User: The target is a bacterial SnoaL-like domain-containing protein.

Target sequence: MSIQEIADRLVELCKAGDFATAHAELYADDCVSIEPDGAPVKEVKGKEGLAQKGKQFDEMMEVHGFTVSAPIVADEFFSIVLGMDATFKPTGQRSNSSEIAVYEVKDGKIVKEEFFFRPQGSGM

Starting nanobody binder: EVQLVESGGGLVQPGGSLRLSCAASGFTSDNYFMAWFRQAPGKEREGVSGIENSNGRTYYADSVKGRFTISSDNAKNTVYLQMNSLRPEDTAVYYCARIEYDSGDASRFRLKAYWGKGTLVTVSS

Predicted complex (target, then binder):
């Protein structure tokens, strides 16, 4: 798949909240997911790590919807703005978030994703 | 080396009381939320109560409000759940959870969760 085709397919799956299919179809087995400094988990490696990250998220959060921008593509990279409306289950507090995600493509697969948002504390 | 250990579960008659404890060890972060979840057979795990470390604010599911009380003893790294006026529908495995996050903000879209192994509570006549 071309970078444009990968980006378009990722946007489609994210709009549907189907991150499991996105990881299975579009990601390399040795992919890396990078969070901002101060996040409780800075780096996750491999599809198994991504699945565990998603599982922990789903245990604590109820997602009401996603918003996804059109992709911006340049060279071997593309970016999207990803929004999410979710409730933190332990408190019932509902909130909205927005972040920029940047993806690196190599040999027709996503090898790296990196997220950008402002963490409000040192966290971990 | 991090660990959460629940205790205090057991068999109790309707209307009775139990006190659950969750002892935490090996953790170093001050940005965390402690919660009790429960899971009855064939049902999804649901939040029961929680307490935020930084400000001591407590939270309760509507189904337990007025009957359950969460508290903490930070000197012992232990969180308690006092369960009064127990009903058969409170029967479940109760899990202690610790949720670490990147800020004191309730957004929590980036989190790390740790779970205890659970303690069984059975409410039956």
């Amino acid at each position: 798949m071309s970078i444009q085709e990968i980006a378009d397919r990722l946007v489609e799956l994210c709009k549907a909240g189907d991150f499991a299919t996105a990881h299975a179809e579009l990601y390399a087995d040795d992919c890396v997911s990078i969070e901002p400094d101060g996040a409780p988990v800075k780096e996750v490696k491999g599809k198994e790590g991504l699945a565990q990250k998603g599982k922990q998220f789903d245990e604590m959060m109820e997602v009401h919807g996603f918003t996804v921008s059109a992709p911006i593509v340049a060279d071997e990279f593309f970016s999207i703005v990803l929004g999410m409306d979710a409730t933190f289950k332990p408190t019932g507090q509902r909130s909205n978030s927005s972040e920029i995600a940047v993806y690196e493509v190599k040999d027709g697969k996503i090898v790296k994703e990196e997220f950008f948002f402002r963490p409000q504390g040192s966290g971990m | 080396e991090v660990q959460l250990v629940e205790s205090g579960g057991g068999l109790v008659q309707p209307g009775g009381s139990l006190r659950l404890s969750c002892a935490a060890s090996g953790f170093t972060s001050d940005n965390y939320f402690m919660a009790w979840f429960r899971q009855a057979p064939g049902k999804e795990r649901e939040g029961v109560s929680g307490i935020e470390n930084s400000n001591g604010r407590t939270y309760y599911a509507d189904s337990v409000k007025g009957r359950f009380t969460i508290s903490s003893d930070n000197a012992k790294n232990t969180v308690y759940l006092q369960m009064n006026s127990l009903r058969p529908e409170d029967t479940a495995v109760y899990y202690c959870a610790r949720i670490e996050y990147d800020s004191g903000d309730a957004s929590r879209f980036r989190l790390k969760a740790y779970w205890g192994k659970g303690t069984l509570v059975t409410v039956s006549s």

All structures and binding effects here are computational predictions, not experimental measurements.

Is the binder's F109T+L111Y variant a gain or a loss for binding, in your view?

Expert: A large predicted loss. In the starting binder's CDR3 loop, F109 nestles among target F57, M61, M84, A86 and S95 through S97, while L111 rests on target M60 and M61. The variant cannot be placed reliably, so its contacts are unknown. Threonine may underfill this largely hydrophobic site, or tyrosine may crowd the methionines. The starting design remains the current lead.

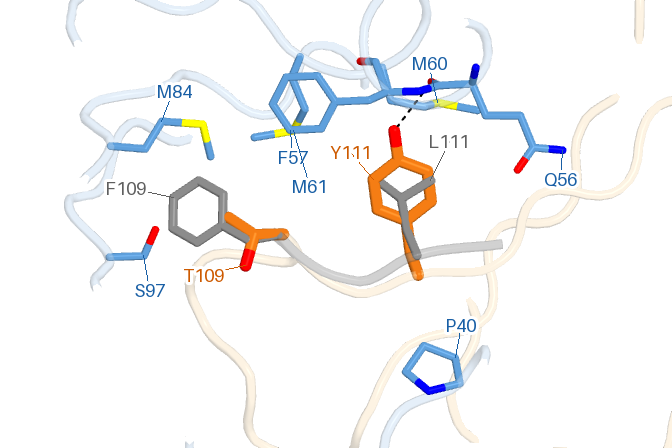
F109T+L111Y near target F57, M60, M61 and M84, with old side chains gray, new ones orange and target residues blue. The close-ups each come from a single predicted structure, whose polar contacts are dashed; the text follows the consensus of the predictions, so the two can differ.

User: Rate Y101F+S103D as positive, negative, or null for affinity.

Expert: Null, most likely, according to the prediction. Either ring at binder position 101 only grazes target P40, so the hydroxyl may matter little here. Binder S103 lies against target Q120 and G121, whereas D103 just brushes target P119 and Q120. Neither mutation is kept.

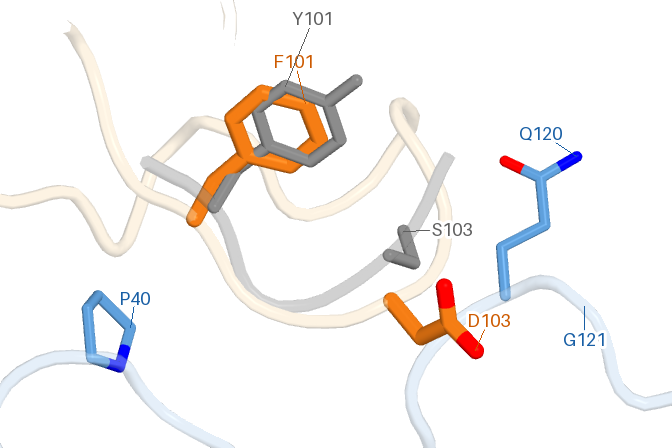
Y101F+S103D with target P40, Q120 and G121.

User: Is binding to the target diminished in the I99L+E100F variant?

Expert: Yes, predicted binding is greatly diminished. Binder I99 sits against target M60 and F88, while binder E100 hardly reaches target P40. No dependable binding arrangement emerges for the variant. Leucine's different branching or the bulky new ring might distort the base of CDR3, but their effects cannot be separated. The current lead stands.

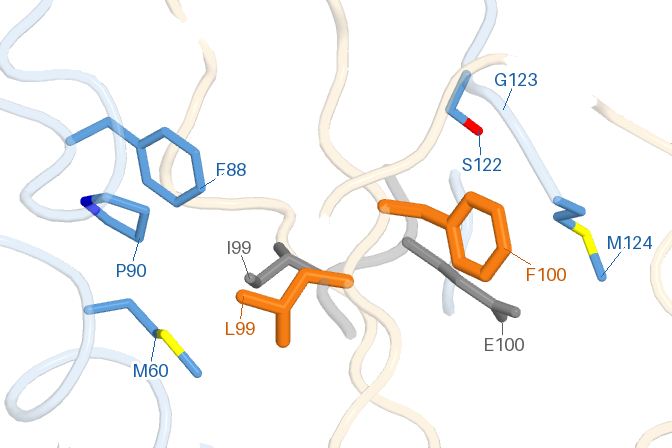
I99L+E100F with target M60, F88 and P90.

User: How would S103D+A106R change the binder's engagement with the target?

Expert: It is predicted to strengthen engagement. Binder position 103 gives up its contact with target Q120 and G121, and position 106 shifts from skimming target F88 and Q93 to skimming Q120, S122 and M124. These contacts do not explain the gain. The benefit may be indirect: binder D102 now meets target G38, and binder R110 is no longer near the like charge of target K53. This variant becomes the current lead.

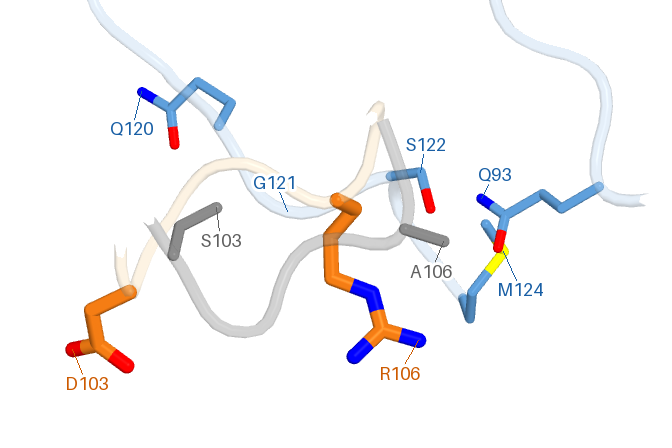
S103D+A106R with target Q93, Q120, G121, S122 and M124.

User: For D102H+R110N, indicate the direction of any change in binding.

Expert: Downward: modelled binding deteriorates. Where binder D102 met only target G38, histidine also reaches P36, A39 and P119 and hydrogen-bonds to the D37 backbone. However, binder R110 formed salt bridges with target E35 and E99, and the short, neutral asparagine merely rests against E35 and A39. Binder F109 also loses part of its site. Those losses plausibly outweigh the histidine's contacts, and the variant is dropped.

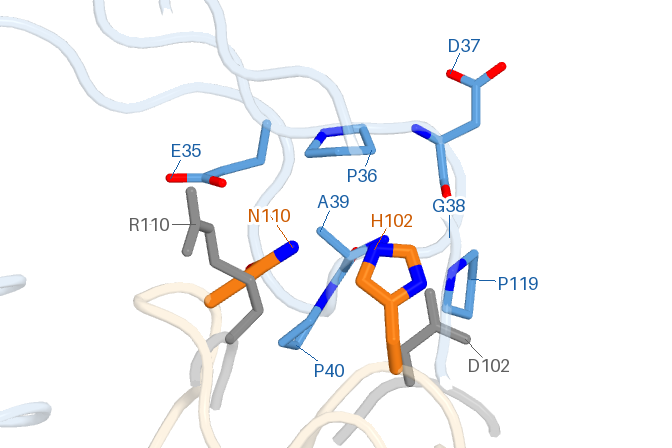
D102H+R110N with target E35 through P40 and P119.

User: Is D105G+F109Y a gain or a loss for binding?

Expert: A large loss in the predictions. Binder Y109 retains most of the phenylalanine's neighbors and hydrogen-bonds to target S95 and S97, while glycine at binder position 105 gives up the aspartate's contact with target P119. Burying a hydroxyl can cost more in crowding and lost hydration than its hydrogen bonds repay. That may apply here, though the pair does not isolate it. The current lead is unchanged.

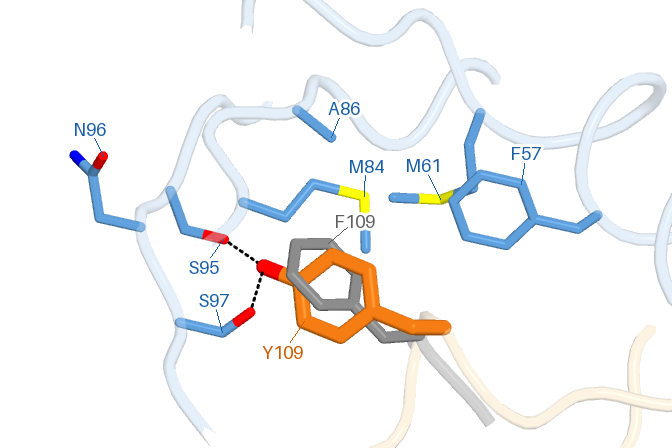
F109Y with target F57, M61, M84, S95 and S97.

User: Rate R106K+A113G as positive, negative, or null for affinity.

Expert: Strongly negative, as computed. Binder R106 only skims the target's tail, but binder A113 leans on target M60 and makes a backbone hydrogen bond to Q56. The variant has no trustworthy placement. Since lysine preserves the charge, I suspect the glycine, which removes a methyl group and loosens the backbone, but that is an inference. Neither mutation carries forward.

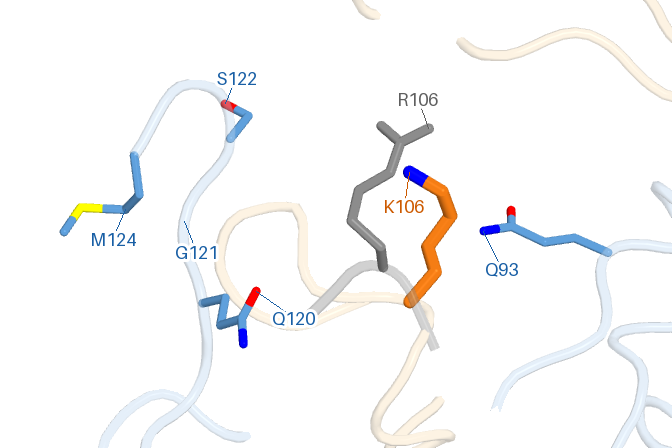
R106K with target Q93, Q120, S122 and M124.

User: Is binding diminished in the R108G+F109L variant?

Expert: Yes, it is expected to fall sharply. Binder R108 lay against target F88, which glycine scarcely reaches. Binder L109 keeps target M84 and S97 but loses F57, M61, A86 and S95, and binder L111 parts from target M61. Leucine is hydrophobic but seems too small to replace the ring, and glycine may also slacken the loop. The current lead stays.

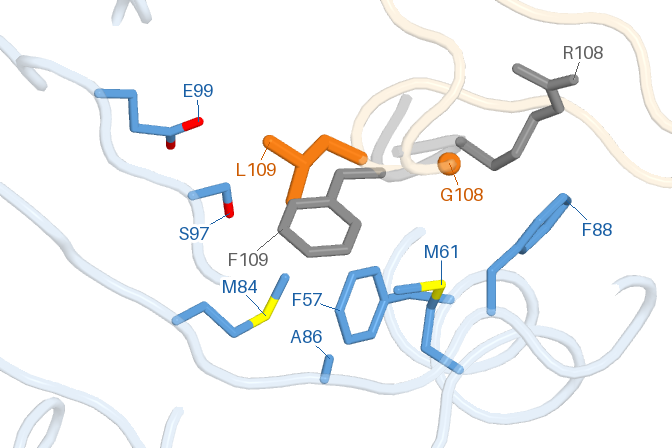
R108G+F109L with target F57, M61, M84, F88 and S97.

User: How would F33E+D102N change engagement with the target?

Expert: It greatly weakens predicted engagement. Binder F33, in CDR1, covers target F88, P90 and T91, whereas glutamate makes only glancing contact, and binder A35 loses target P90 too. Binder N102 trades target G38 for A39 and F117. Replacing a ring with a charge beside a mostly nonpolar patch is the likelier cause, although both mutations could contribute. The variant is set aside.

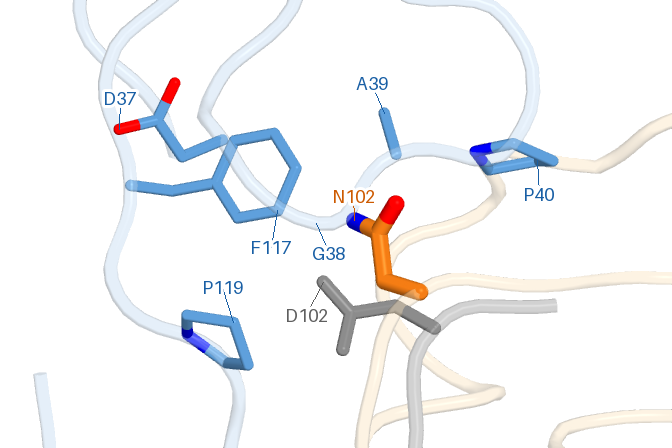
D102N with target G38, A39 and F117.

User: For R108G+R110L, indicate the direction of any change in binding.

Expert: Steeply downward in the model, with no reliable arrangement of the complex. Glycine removes the binder side chain that rested on target F88, and leucine cannot reproduce binder R110's salt bridges to target E35 and E99. Both losses could matter, and the current lead keeps its arginines.

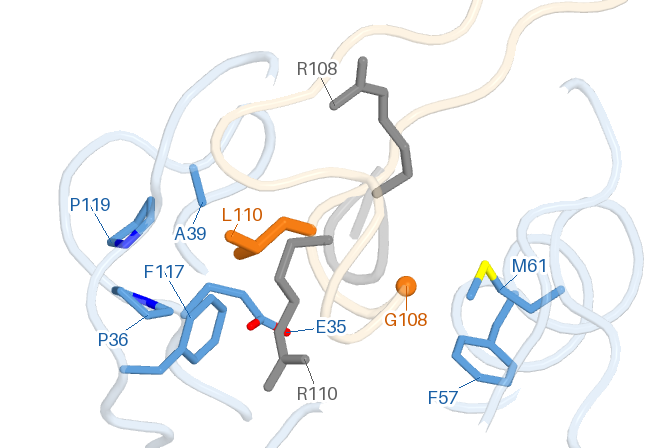
R108G+R110L with target E35, F57, M61 and F117.

User: Is R108V+R110M a gain or a loss?

Expert: A large computed loss. Binder position 108 moves from target F88 to F57 and M61, and binder M110 lies along target P36, G38, A39 and F117. The salt bridges are gone, however, while binder F109 loses target M61 and A86 and binder F33 loses target P90. The new nonpolar contacts apparently cannot make up for the charge pairing and the seating of those rings. The current lead holds.

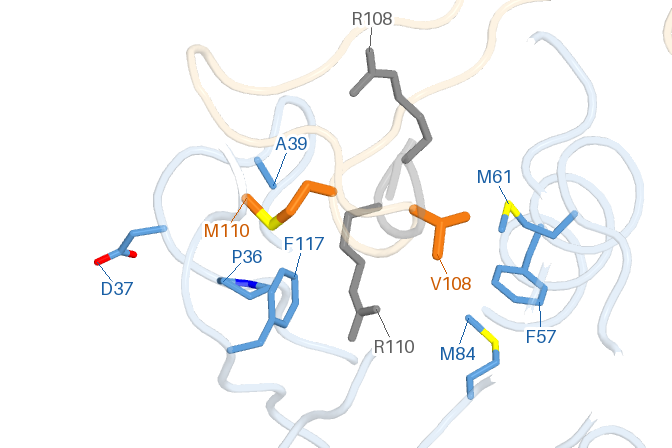
R108V+R110M with target P36, A39, F57, M61 and F117.

User: Rate N55D+D102F as positive, negative, or null for affinity.

Expert: Positive, by prediction. Binder D102 touched only target G38, while phenylalanine spreads across target P36 through A39, F117 and P119. An aromatic ring suits these largely nonpolar loop surfaces. Binder position 55, in CDR2, makes no lasting contact before or after, so D102F probably matters more, although it is not tried alone. Both mutations join the current lead.

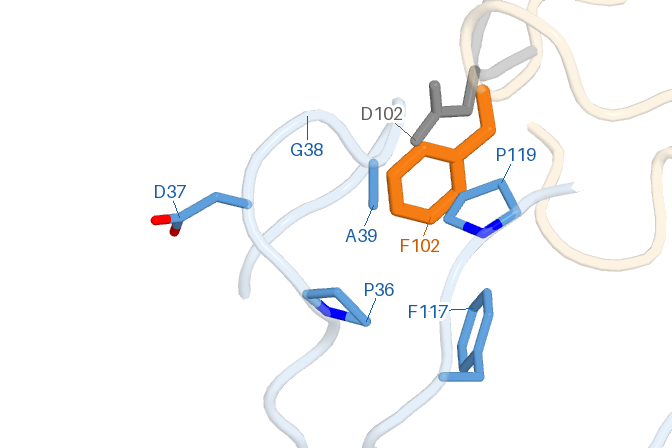
D102F with target P36 through A39, F117 and P119.

User: Is binding diminished in the Y101F+D105G variant?

Expert: No, predicted binding is enhanced. Binder Y101 only grazed target P40, but F101 settles against target F88. Binder G105 largely lets go of target P119, yet backbone hydrogen bonds appear from binder D103 to target G38 and from binder R106 to target P119. Binder F102 also gains target P40. Glycine may let the loop lie closer. Each mutation appeared earlier without a gain, so the surrounding sequence seems to matter. This variant is now the current lead.

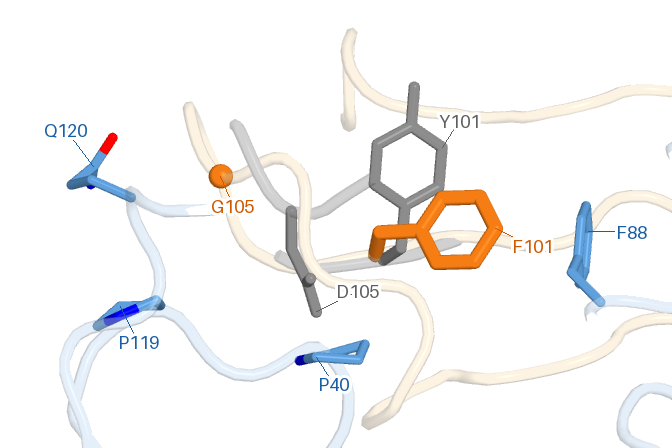
Y101F+D105G with target P40, F88, P119 and Q120.

User: How would F101M+F102S change engagement with the target?

Expert: It weakens modelled engagement severely. Binder M101 still reaches target F88. Binder F102, however, spanned target P36, G38 through P40, F117 and P119, and serine only brushes G38 through P40. The backbone bond between binder R106 and target P119 also disappears. Losing the ring at 102 is the more plausible cause, and both phenylalanines stay.

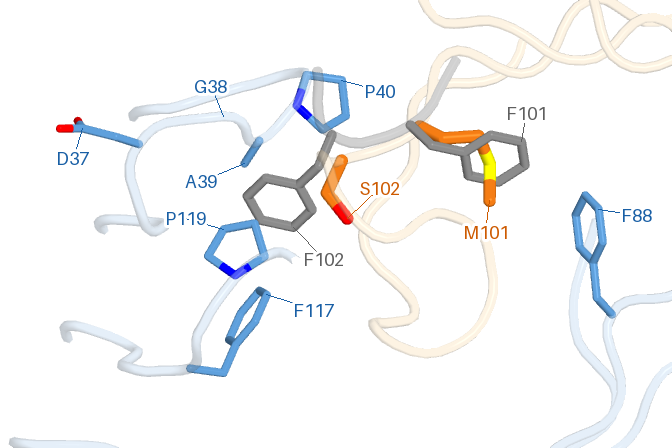
F101M+F102S with target G38, A39, P40, F88, F117 and P119.

User: For Y59W+S107D, indicate the direction of any change in binding.

Expert: Downward: predicted binding deteriorates greatly. Either ring at binder position 59, in CDR2, contacts target T91. Binder D107 presses on target P119, which serine hardly touched, and binder R106 loses its backbone bond to that proline. Aspartate may displace the loop, but these modest changes do not fully explain so large a drop. The variant is not kept.

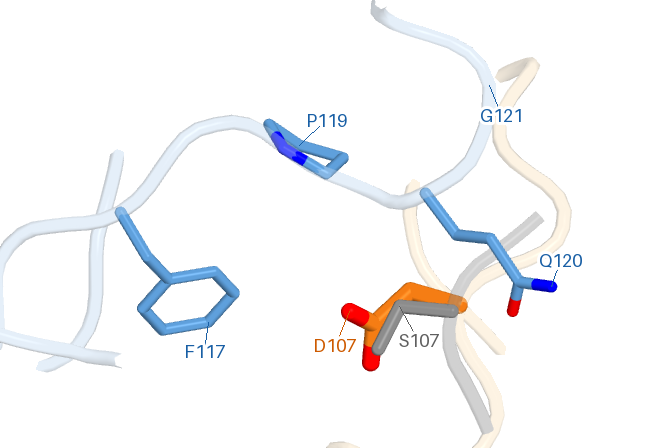
S107D with target F117, P119, Q120 and G121.

User: Is Y59L+R108P a gain or a loss for binding?

Expert: A large predicted loss. In the current lead, binder Y59 meets target T91, and binder R108 lies across target M61 and F88. The variant's placement is too uncertain to assign contacts. Proline restricts the backbone and could misalign neighboring binder F109, while leucine removes an aromatic surface. Neither mutation is adopted.

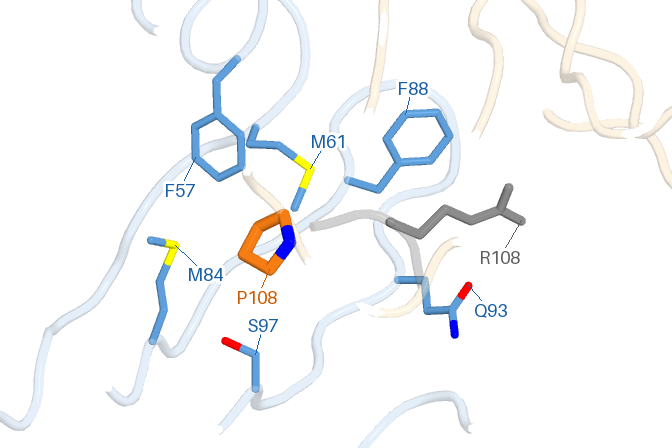
R108P, laid onto the earlier design's pose, with target F57, M61, M84 and F88.

User: Which design is best overall?

Expert: The one carrying N55D+Y101F+D102F+S103D+D105G+A106R. It is predicted to bind far better than the start, and its modelled interface is confident.

Final sequence: EVQLVESGGGLVQPGGSLRLSCAASGFTSDNYFMAWFRQAPGKEREGVSGIENSDGRTYYADSVKGRFTISSDNAKNTVYLQMNSLRPEDTAVYYCARIEFFDGGRSRFRLKAYWGKGTLVTVSS

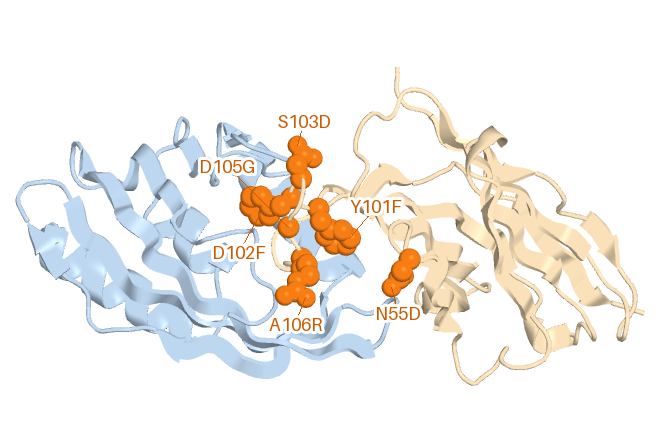
The whole final complex, with the target pale blue, the binder pale orange and side chains that differ from the start as orange spheres.

User: What does this target want from a binder?

Expert: The predictions favor an interface led by CDR3, though paired mutations make each position's role an inference. They favor phenylalanine at binder 109 for the site around target M61, M84 and A86, another at binder 102 to span the loops bearing target P36 and F117, and arginine at binder 110 to pair with target E35 and E99.

Around these, binder F33, I99, F101 and the long side chain of R108 cover target F88, and binder Y59 meets target T91. Nonpolar binder F37, L111, A113 and W115 gather around target M60. Small residues at binder 105 and 107 may help the loop form backbone hydrogen bonds to target G38 and P119.

The predictions disfavor variants that shrink or add a hydroxyl to binder F109, neutralize R110, replace F33 with an acid or F102 with a small polar residue, or swap R108 for glycine, valine or proline. Extra contacts elsewhere do not appear to compensate for disturbing these anchors.